User: The target is a DUF3368 domain-containing protein from unclassified Acidobacteriota, possibly a single domain of it, and the binder is a nanobody.

Target sequence: MSIVVSDTSPIRAFHFLRQISLLQRLFGAVIIPPAVANELIHPAHPFEPLDLSVIPFVEVRAPHDQQRVAHYANSLDIGEAEAITLAAELGALLLIDEIDGRAAAAAAGIPFVGVLGVLARAKREHLIDEVRPLIDRLRTELRFRIAEKLYKEFLEANGEKV

Starting nanobody: QVQLQESGGGLVQPGGSLRLSCSASGSSISGYFMGWYRQALGKQRELVANIFLNGITAYIDSVKGRFTISRDNAKNMVYLQMNSLKPEDTAVYFCNALVVRQGRIDDIEDYWGQGTQVTVSS

The two are predicted to dock like this:
């Protein structure tokens, strides 16, 4: 479909859901910056290391504009700073869920999508049957704090009962 | 909403050239990720080339150096220049436009043309 640049938490979320292949099927290639790759390989507790060799469609690519990275890193973690900078350089879609990172992407005119948007697209493409089992696991096991109103809206938008 | 119409397909000998055009209507393409895809008989549709919002291009390995994607936002057009055509390039070629609509739940939308046949035969 299109090439995307991803932050850490969407990759981790789809890996946890055992649905990492959805990213390949929807996007073909996913690009991550070095800081995101490092966070996946050497995660903080309680996350498990992710062996990048099992997701060969994920490519590591460094942003060139290190001054822009440094600018974002004043208020964002380094993975987000690199991901936003790289997405701007490539003109790519950014896969990101963190509120401050999304706000920075919006201010820079970089289009972005979160995990829920990817799940909804996967169902529309008939790659998954239901979004409910997946969003329920995110809420209970990955500490995704999804407001009850958003949860209900997401299920209704995807034609599923609350 | 954008509507896409491809043109410029046809029959060509190996080594020949074709230029595909994608005419967009209903919306400006300036905010869309644009791409060309192809589907050979009995195969799945595959990416050929993308052109990103800032004009950077990407190609699959089998067409690098032979194909060039370009866009003209003022004319609402996307092009695929195909040189040094080979029999394995035979397929229906589709124009694609992708946009993400931001909201409480982001929505990935794409639009497809009906396709144009390219046939490369000796």
């Amino acid at each position: 479909m299109s090439i995307v640049v991803s932050d850490t938490s969407p990759i981790r979320a789809f890996h946890f859901l055992r649905q990492i292949s959805l990213l390949q099927r929807l996007f073909g290639a996913v690009i991550i910056p070095p800081a995101v790759a490092n966070e996946l390989i050497h995660p903080a507790h309680p996350f498990e290391p992710l062996d990048l060799s099992v997701i060969p469609f994920v490519e590591v690519r460094a942003p060139h504009d290190q001054q822009r990275v440094a600018h974002y890193a004043n208020s964002l973690d380094i993975g987000e700073a690199e991901a936003i900078t790289l997405a701007a350089e490539l003109g790519a879609l950014l896969l990101i869920d963190e509120i401050d990172g999304r706000a920075a992407a919006a201010a820079a005119g970089i289009p972005f999508v979160g995990v829920l948007g990817v799940l909804a697209r996967a169902k529309r493409e008939h790659l998954i049957d239901e979004v409910r089992p997946l969003i329920d696991r995110l809420r209970t096991e990955l500490r995704f704090r999804i407001a009850e109103k958003l949860y209900k809206e997401f299920l209704e938008a995807n034609g599923e009962k609350v | 909403q954008v509507q896409l119409q491809e043109s410029g397909g046809g029959l060509v000998q190996p080594g020949g050239s074709l230029r595909l055009s994608c005419s967009a209507s209903g919306s400006s393409i300036s905010g869309y990720f644009m791409g060309w895809y192809r589907q050979a008989l009995g195969k799945q549709r595959e990416l050929v080339a993308n052109i990103f919002l800032n004009g950077i291009t990407a190609y699959i390995d089998s067409v690098k150096g032979r194909f060039t994607i370009s866009r003209d936002n003022a004319k609402n057009m996307v092009y695929l220049q195909m040189n040094s055509l080979k029999p394995e390039d035979t397929a229906v070629y589709f124009c694609n436009a992708l946009v993400v609509r931001q909201g409480r739940i982001d929505d990935i939308e794409d639009y497809w043309g009906q396709g144009t046949q390219v046939t490369v035969s000796s």

What is the site like?

Model: It spans helices, loops and a strand, with hydrophobic target residues such as L93, P111 and F154 alongside charged R102, R121, R124 and E153. Numbering is sequential along each chain, not an antibody scheme. All structures and binding effects here are computed rather than measured, so they may be mistaken.

User: Before I order the nanobody replacement R104L, does it hurt binding?

Model: No, it is predicted to be essentially neutral. This CDR3 arginine forms a salt bridge with target E153 but sits near the like-charged K149. Leucine instead rests against target L150 and E153, plausibly an even trade. The starting design stays.

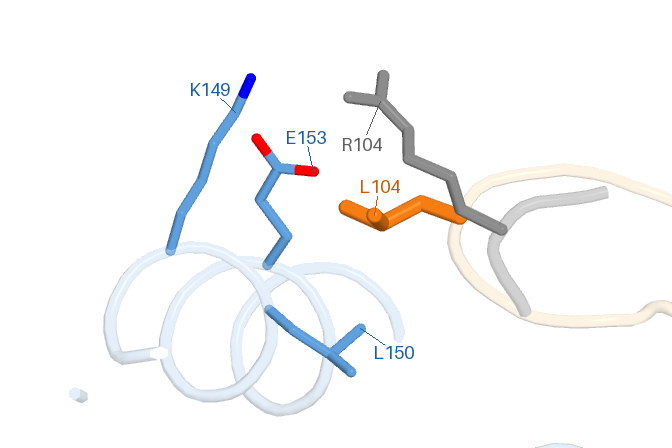
R104L beside target K149, L150 and E153, with the old side chain gray, the new one orange and target residues blue. Each close-up shows one of several predicted models, with close polar atoms joined by dashes; the description keeps to bonds found in a majority of the models.

User: Is E109W an improvement or a regression?

Model: Neither; predicted binding is on par. The CDR3 glutamate has no steady partner, and tryptophan lies against target R124 without evident benefit. It is not kept.

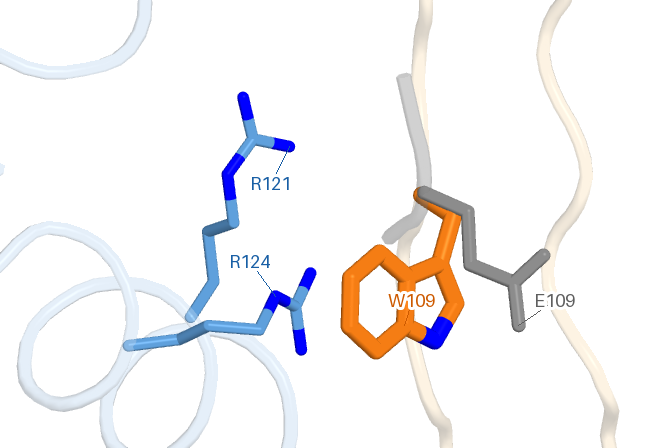
E109W beside target R121 and R124.

User: True or false: F52L would cost some binding.

Model: False; it gains predicted binding and becomes the best design so far. Either side chain at this CDR2 position touches target I3, L90 and G91, while binder Y37 loses its hold on target M1. The contacts don't explain the gain.

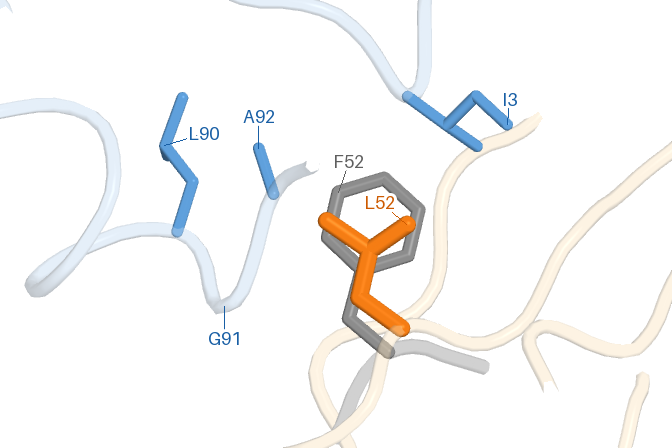
F52L beside target I3, L90 and G91.

User: Would adding V100I, R104P and D106E together hurt?

Model: No, they are predicted to help, and these CDR3 replacements carry forward. Isoleucine keeps target L93 and also reaches F112. Proline touches target E153, giving up the salt bridge but escaping the repulsion from K149. Glutamate preserves aspartate's salt bridge to target R102, contact with V113 and hydrogen bond to the G114 backbone. No single replacement can take the credit.

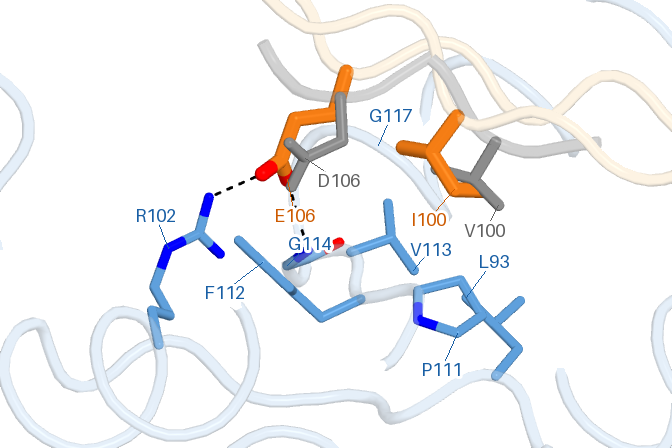
D106E and V100I beside target L93, R102, F112 and V113.

User: Does E106F improve on the best design so far, or regress?

Model: It is a large predicted regression and is dropped. No reliable pose emerges. Phenylalanine cannot reproduce glutamate's polar bonds to target R102 and G114, and its ring may be hard to accommodate.

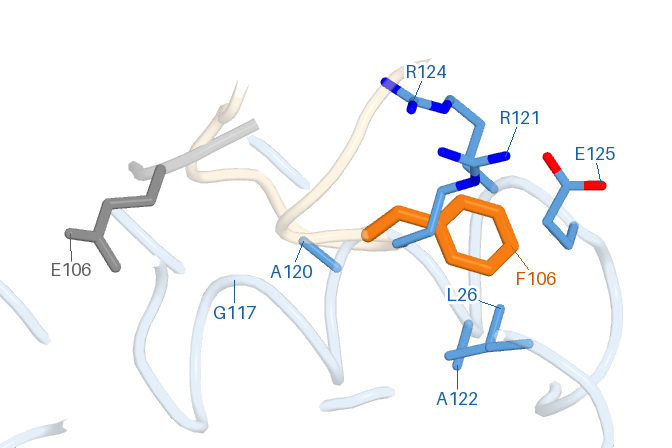
E106F laid onto the earlier design's pose, near target A120, R121 and R124.

User: True or false: I105M would weaken binding.

Model: False; predicted binding is retained. In CDR3, isoleucine touches target F154 and A157, while the more flexible methionine keeps only A157. With no advantage to the replacement, isoleucine stays.

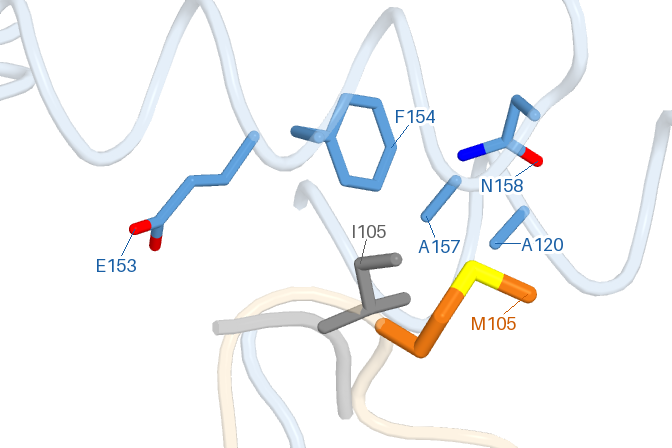
I105M beside target F154 and A157.

User: Before I order F33Y, L52N and D110A together, do they hurt?

Model: Yes, predicted binding suffers badly, so they are discarded. Beforehand, F33 in CDR1 meets target P111, binder L52 meets target G91, and D110 in CDR3 pairs with target R121. The variant cannot be placed with confidence. Added polarity at the packing positions or the missing charge could be responsible.

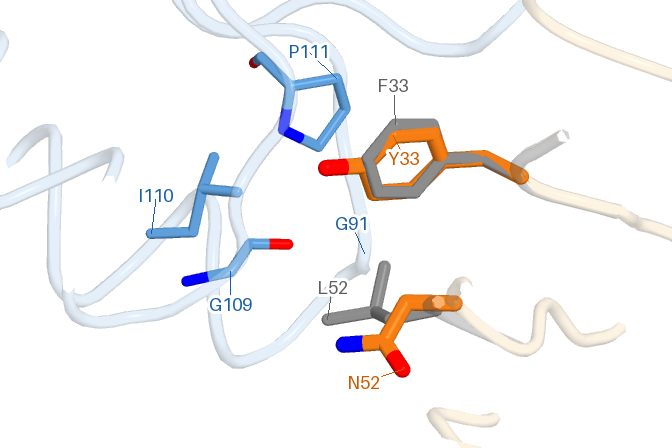
F33Y and L52N laid onto the earlier design's pose, near target G91 and P111.

User: Is A58N a step forward or back?

Model: A long step back in predicted binding, so alanine stays. This small CDR2 residue sits against target L90. A larger, polar asparagine may suit that hydrophobic neighbor poorly, though there is no dependable pose to confirm it.

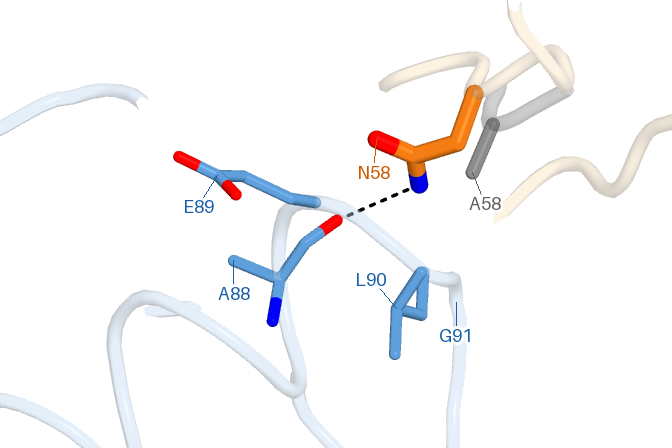
A58N beside target E89, L90 and G91.

User: True or false: restoring starting residues with L52F, P104R and E106D would cost binding.

Model: True, much predicted binding is lost, and the reversals are rejected. Arginine regains its salt bridge to target E153, along with the nearby like charge of K149, and aspartate still pairs with target R102. Elsewhere, binder Y37 loses target S2 and I3, and binder A58 loses target L90. An extra salt bridge need not improve the whole interface.

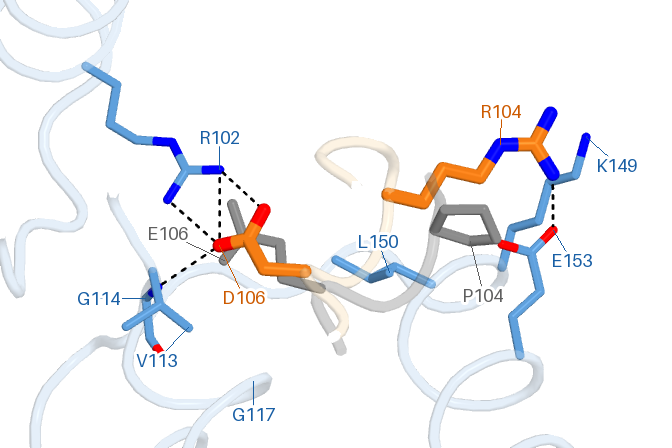
E106D and P104R beside target R102, K149 and E153.

User: Would F33L hurt binding?

Model: Yes, severely in the prediction, so phenylalanine stays. Its ring lies against target P111, whereas leucine only grazes P111 and G91. Aromatic faces stack well on proline, which may be what leucine lacks.

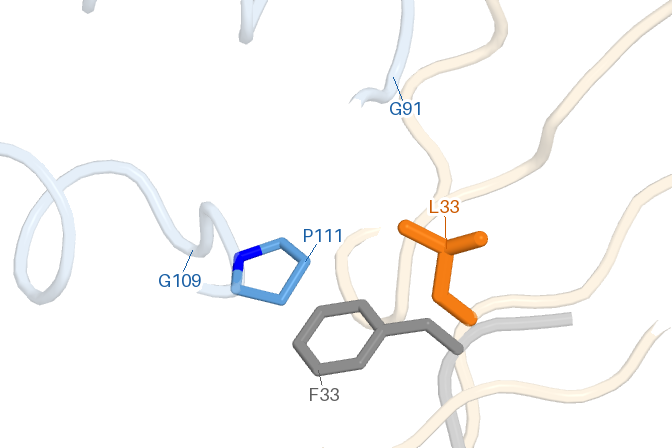
F33L beside target G91, G109 and P111.

User: Are D107Q, E109W and D110K together an improvement or a regression?

Model: A large predicted regression, and none is kept. In CDR3, D107 and D110 form salt bridges with target R124 and R121 respectively. The variant has no trustworthy pose. Removing acids and adding lysine beside those arginines probably spoils the charge match.

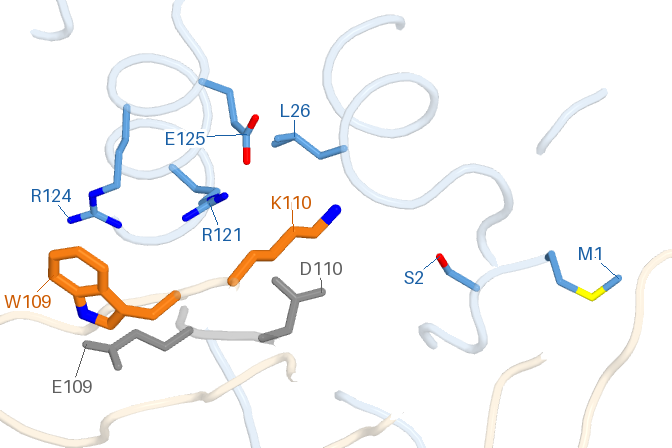
D110K and E109W beside target M1, R121 and R124.

User: True or false: combining F33Y, N50R and N96D would cost binding.

Model: True, predicted binding falls, and the set is dropped. Tyrosine still meets target P111. In CDR2, N50 hydrogen-bonds to the backbone of target L90 and G91, but arginine keeps only the G91 bond. In CDR3, N96 hydrogen-bonds to target S2, which aspartate scarcely reaches. These losses may contribute, but the round cannot separate them.

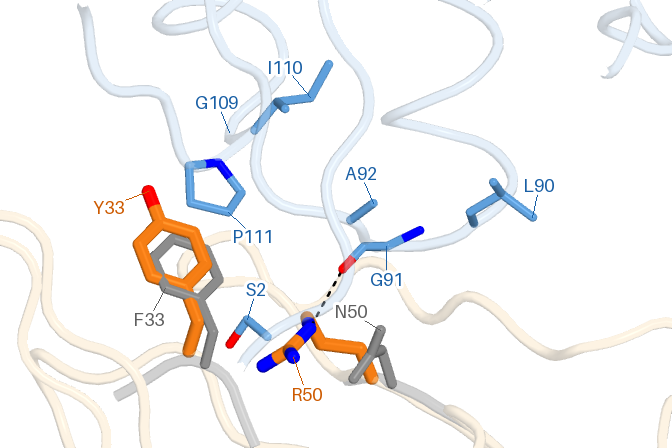
N50R and F33Y beside target L90, G91 and P111.

User: Before I order I100L, I105V and E106K together, does binding suffer?

Model: No, the predicted effect is essentially neutral, and the best design so far stands. Leucine moves from target L93 and F112 to P111, and valine touches target L116, L150 and F154. Lysine gives up the salt bridge to target R102 and leans on F112. That bridge appears dispensable here, perhaps because other contacts compensate.

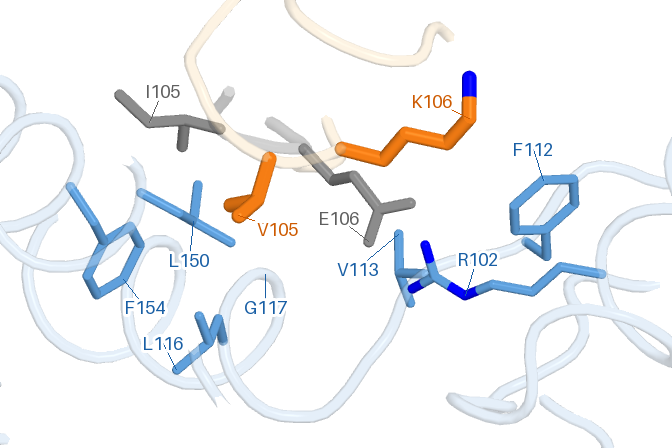
I105V and E106K beside target R102, F112, L116 and F154.

User: Is P104I an improvement or a regression?

Model: A large predicted regression, so proline stays. Proline rests on target E153, while isoleucine only brushes E153 and L150. The pose shifts, and binder Y37 loses target S2 and I3. Since leucine is tolerated here in the starting design, the trouble may be loop shape rather than hydrophobicity.

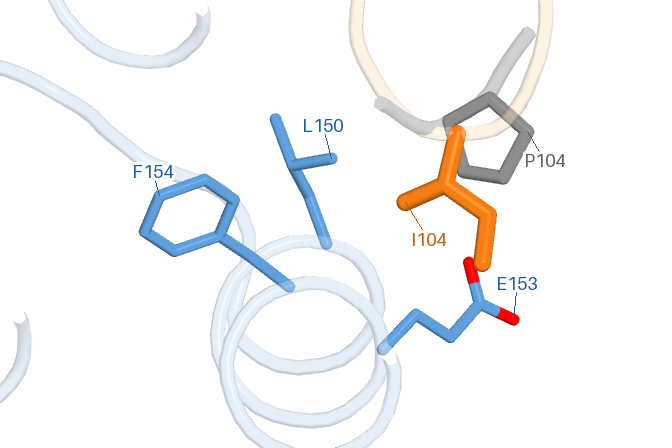
P104I beside target L150, E153 and F154.

User: True or false: I100L, I105G and I108P together would cost binding.

Model: True, the predicted loss is large, and they are discarded. No convincing pose is found. Binder I108 normally nestles against target F27, V113 and R121, with backbone hydrogen bonds to R121 and R124. Proline lacks a backbone NH and restricts the loop, while glycine removes the side chain facing target F154. Either could contribute.

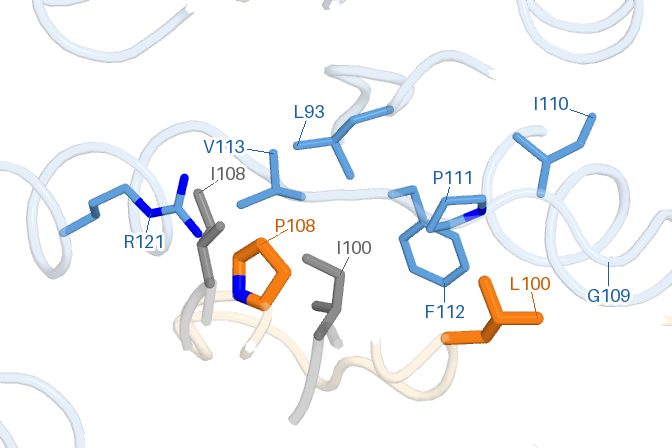
I108P and I100L beside target L93, P111, V113 and R121.

User: Would E106L alone hurt?

Model: Yes, predicted binding drops sharply, so glutamate stays. Leucine exchanges the contacts with target R102, V113 and G114 for one with F112. The nanobody shifts, and its framework residues Y37 and L47 lose target I3. As with phenylalanine, a purely hydrophobic side chain seems ill-suited here.

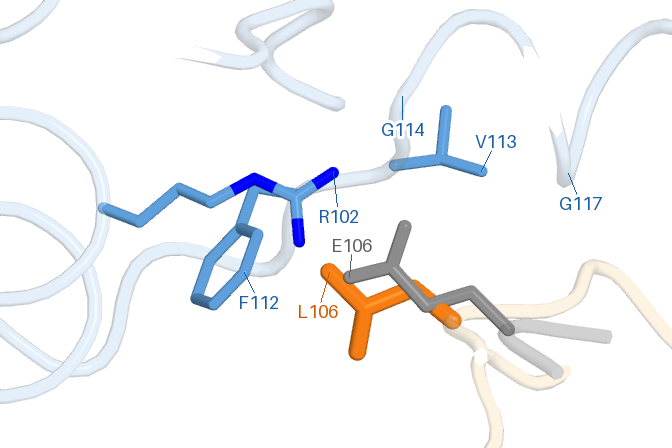
E106L beside target R102, F112, V113 and G114.

User: Do L53I, I105V and D107E together mark an improvement or a regression?

Model: A predicted improvement, and all carry forward. Neither residue at CDR2 position 53 has a steady contact. Valine keeps target F154 and exchanges A157 for L116. The longer glutamate retains the salt bridge to target R124 and also touches A120. Better packing on these helices is plausible, though no replacement is isolated.

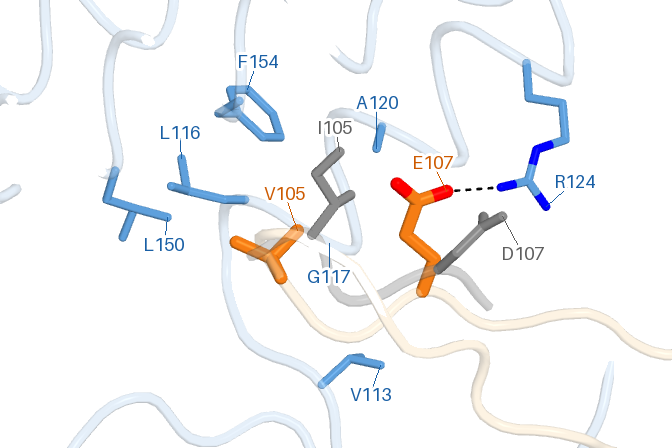
I105V and D107E beside target L116, A120, R124 and F154.

User: True or false: on this new background, L52F, P104R and E106D would cost binding.

Model: True, predicted binding again falls steeply, and they are rejected. Phenylalanine adds target A88, arginine pairs with target E153 near K149, and aspartate holds target R102. However, binder Y37 loses its hydrogen bond to target I3, and binder L47 and N50 lose target L90, suggesting poorer seating away from CDR3.

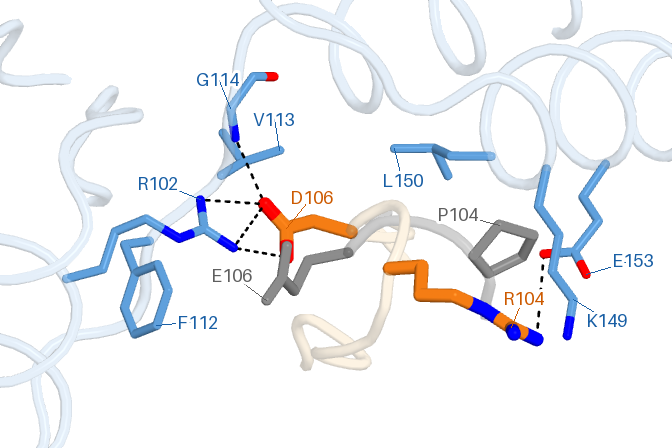
E106D and P104R beside target R102, G114, K149 and E153.

User: Which design is best overall?

Model: The one carrying F52L, L53I, V100I, R104P, I105V, D106E and D107E. It is predicted to bind far better than the start, with a confidently modelled interface.

Its sequence: QVQLQESGGGLVQPGGSLRLSCSASGSSISGYFMGWYRQALGKQRELVANILINGITAYIDSVKGRFTISRDNAKNMVYLQMNSLKPEDTAVYFCNALVIRQGPVEEIEDYWGQGTQVTVSS

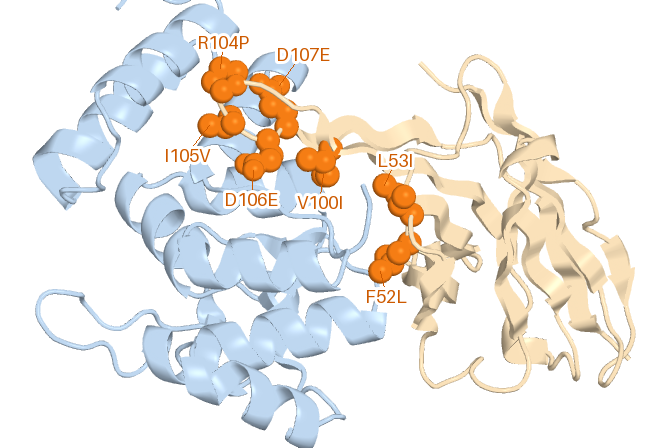
The whole final complex, with the target pale blue, the binder pale orange and side chains that differ from the start as orange spheres.

User: What does this target want from a binder?

Model: The predictions favor a CDR3 that mixes acidic and hydrophobic side chains. Binder E106, E107 and D110 pair with target R102, R124 and R121 respectively, although lysine at 106 is tolerated in one combination. Binder I100, V105 and I108 cover hydrophobic surface around target P111, F154 and F27, with position 105 also accepting isoleucine or methionine. Proline is favored at binder position 104 in the improved loop.

Elsewhere on the binder, they favor an aromatic ring at 33 against target P111, leucine over phenylalanine at 52, and a small alanine at 58 against target L90. Hydrogen bonds from binder Y37 and N50 to the target backbone also appear worth preserving.

They disfavor leucine at binder position 33, asparagine at 58, isoleucine at 104, and leucine or phenylalanine at 106. On the evidence of combined replacements only, they also argue against stripping the acids from 107 and 110, or pairing glycine at 105 with proline at 108.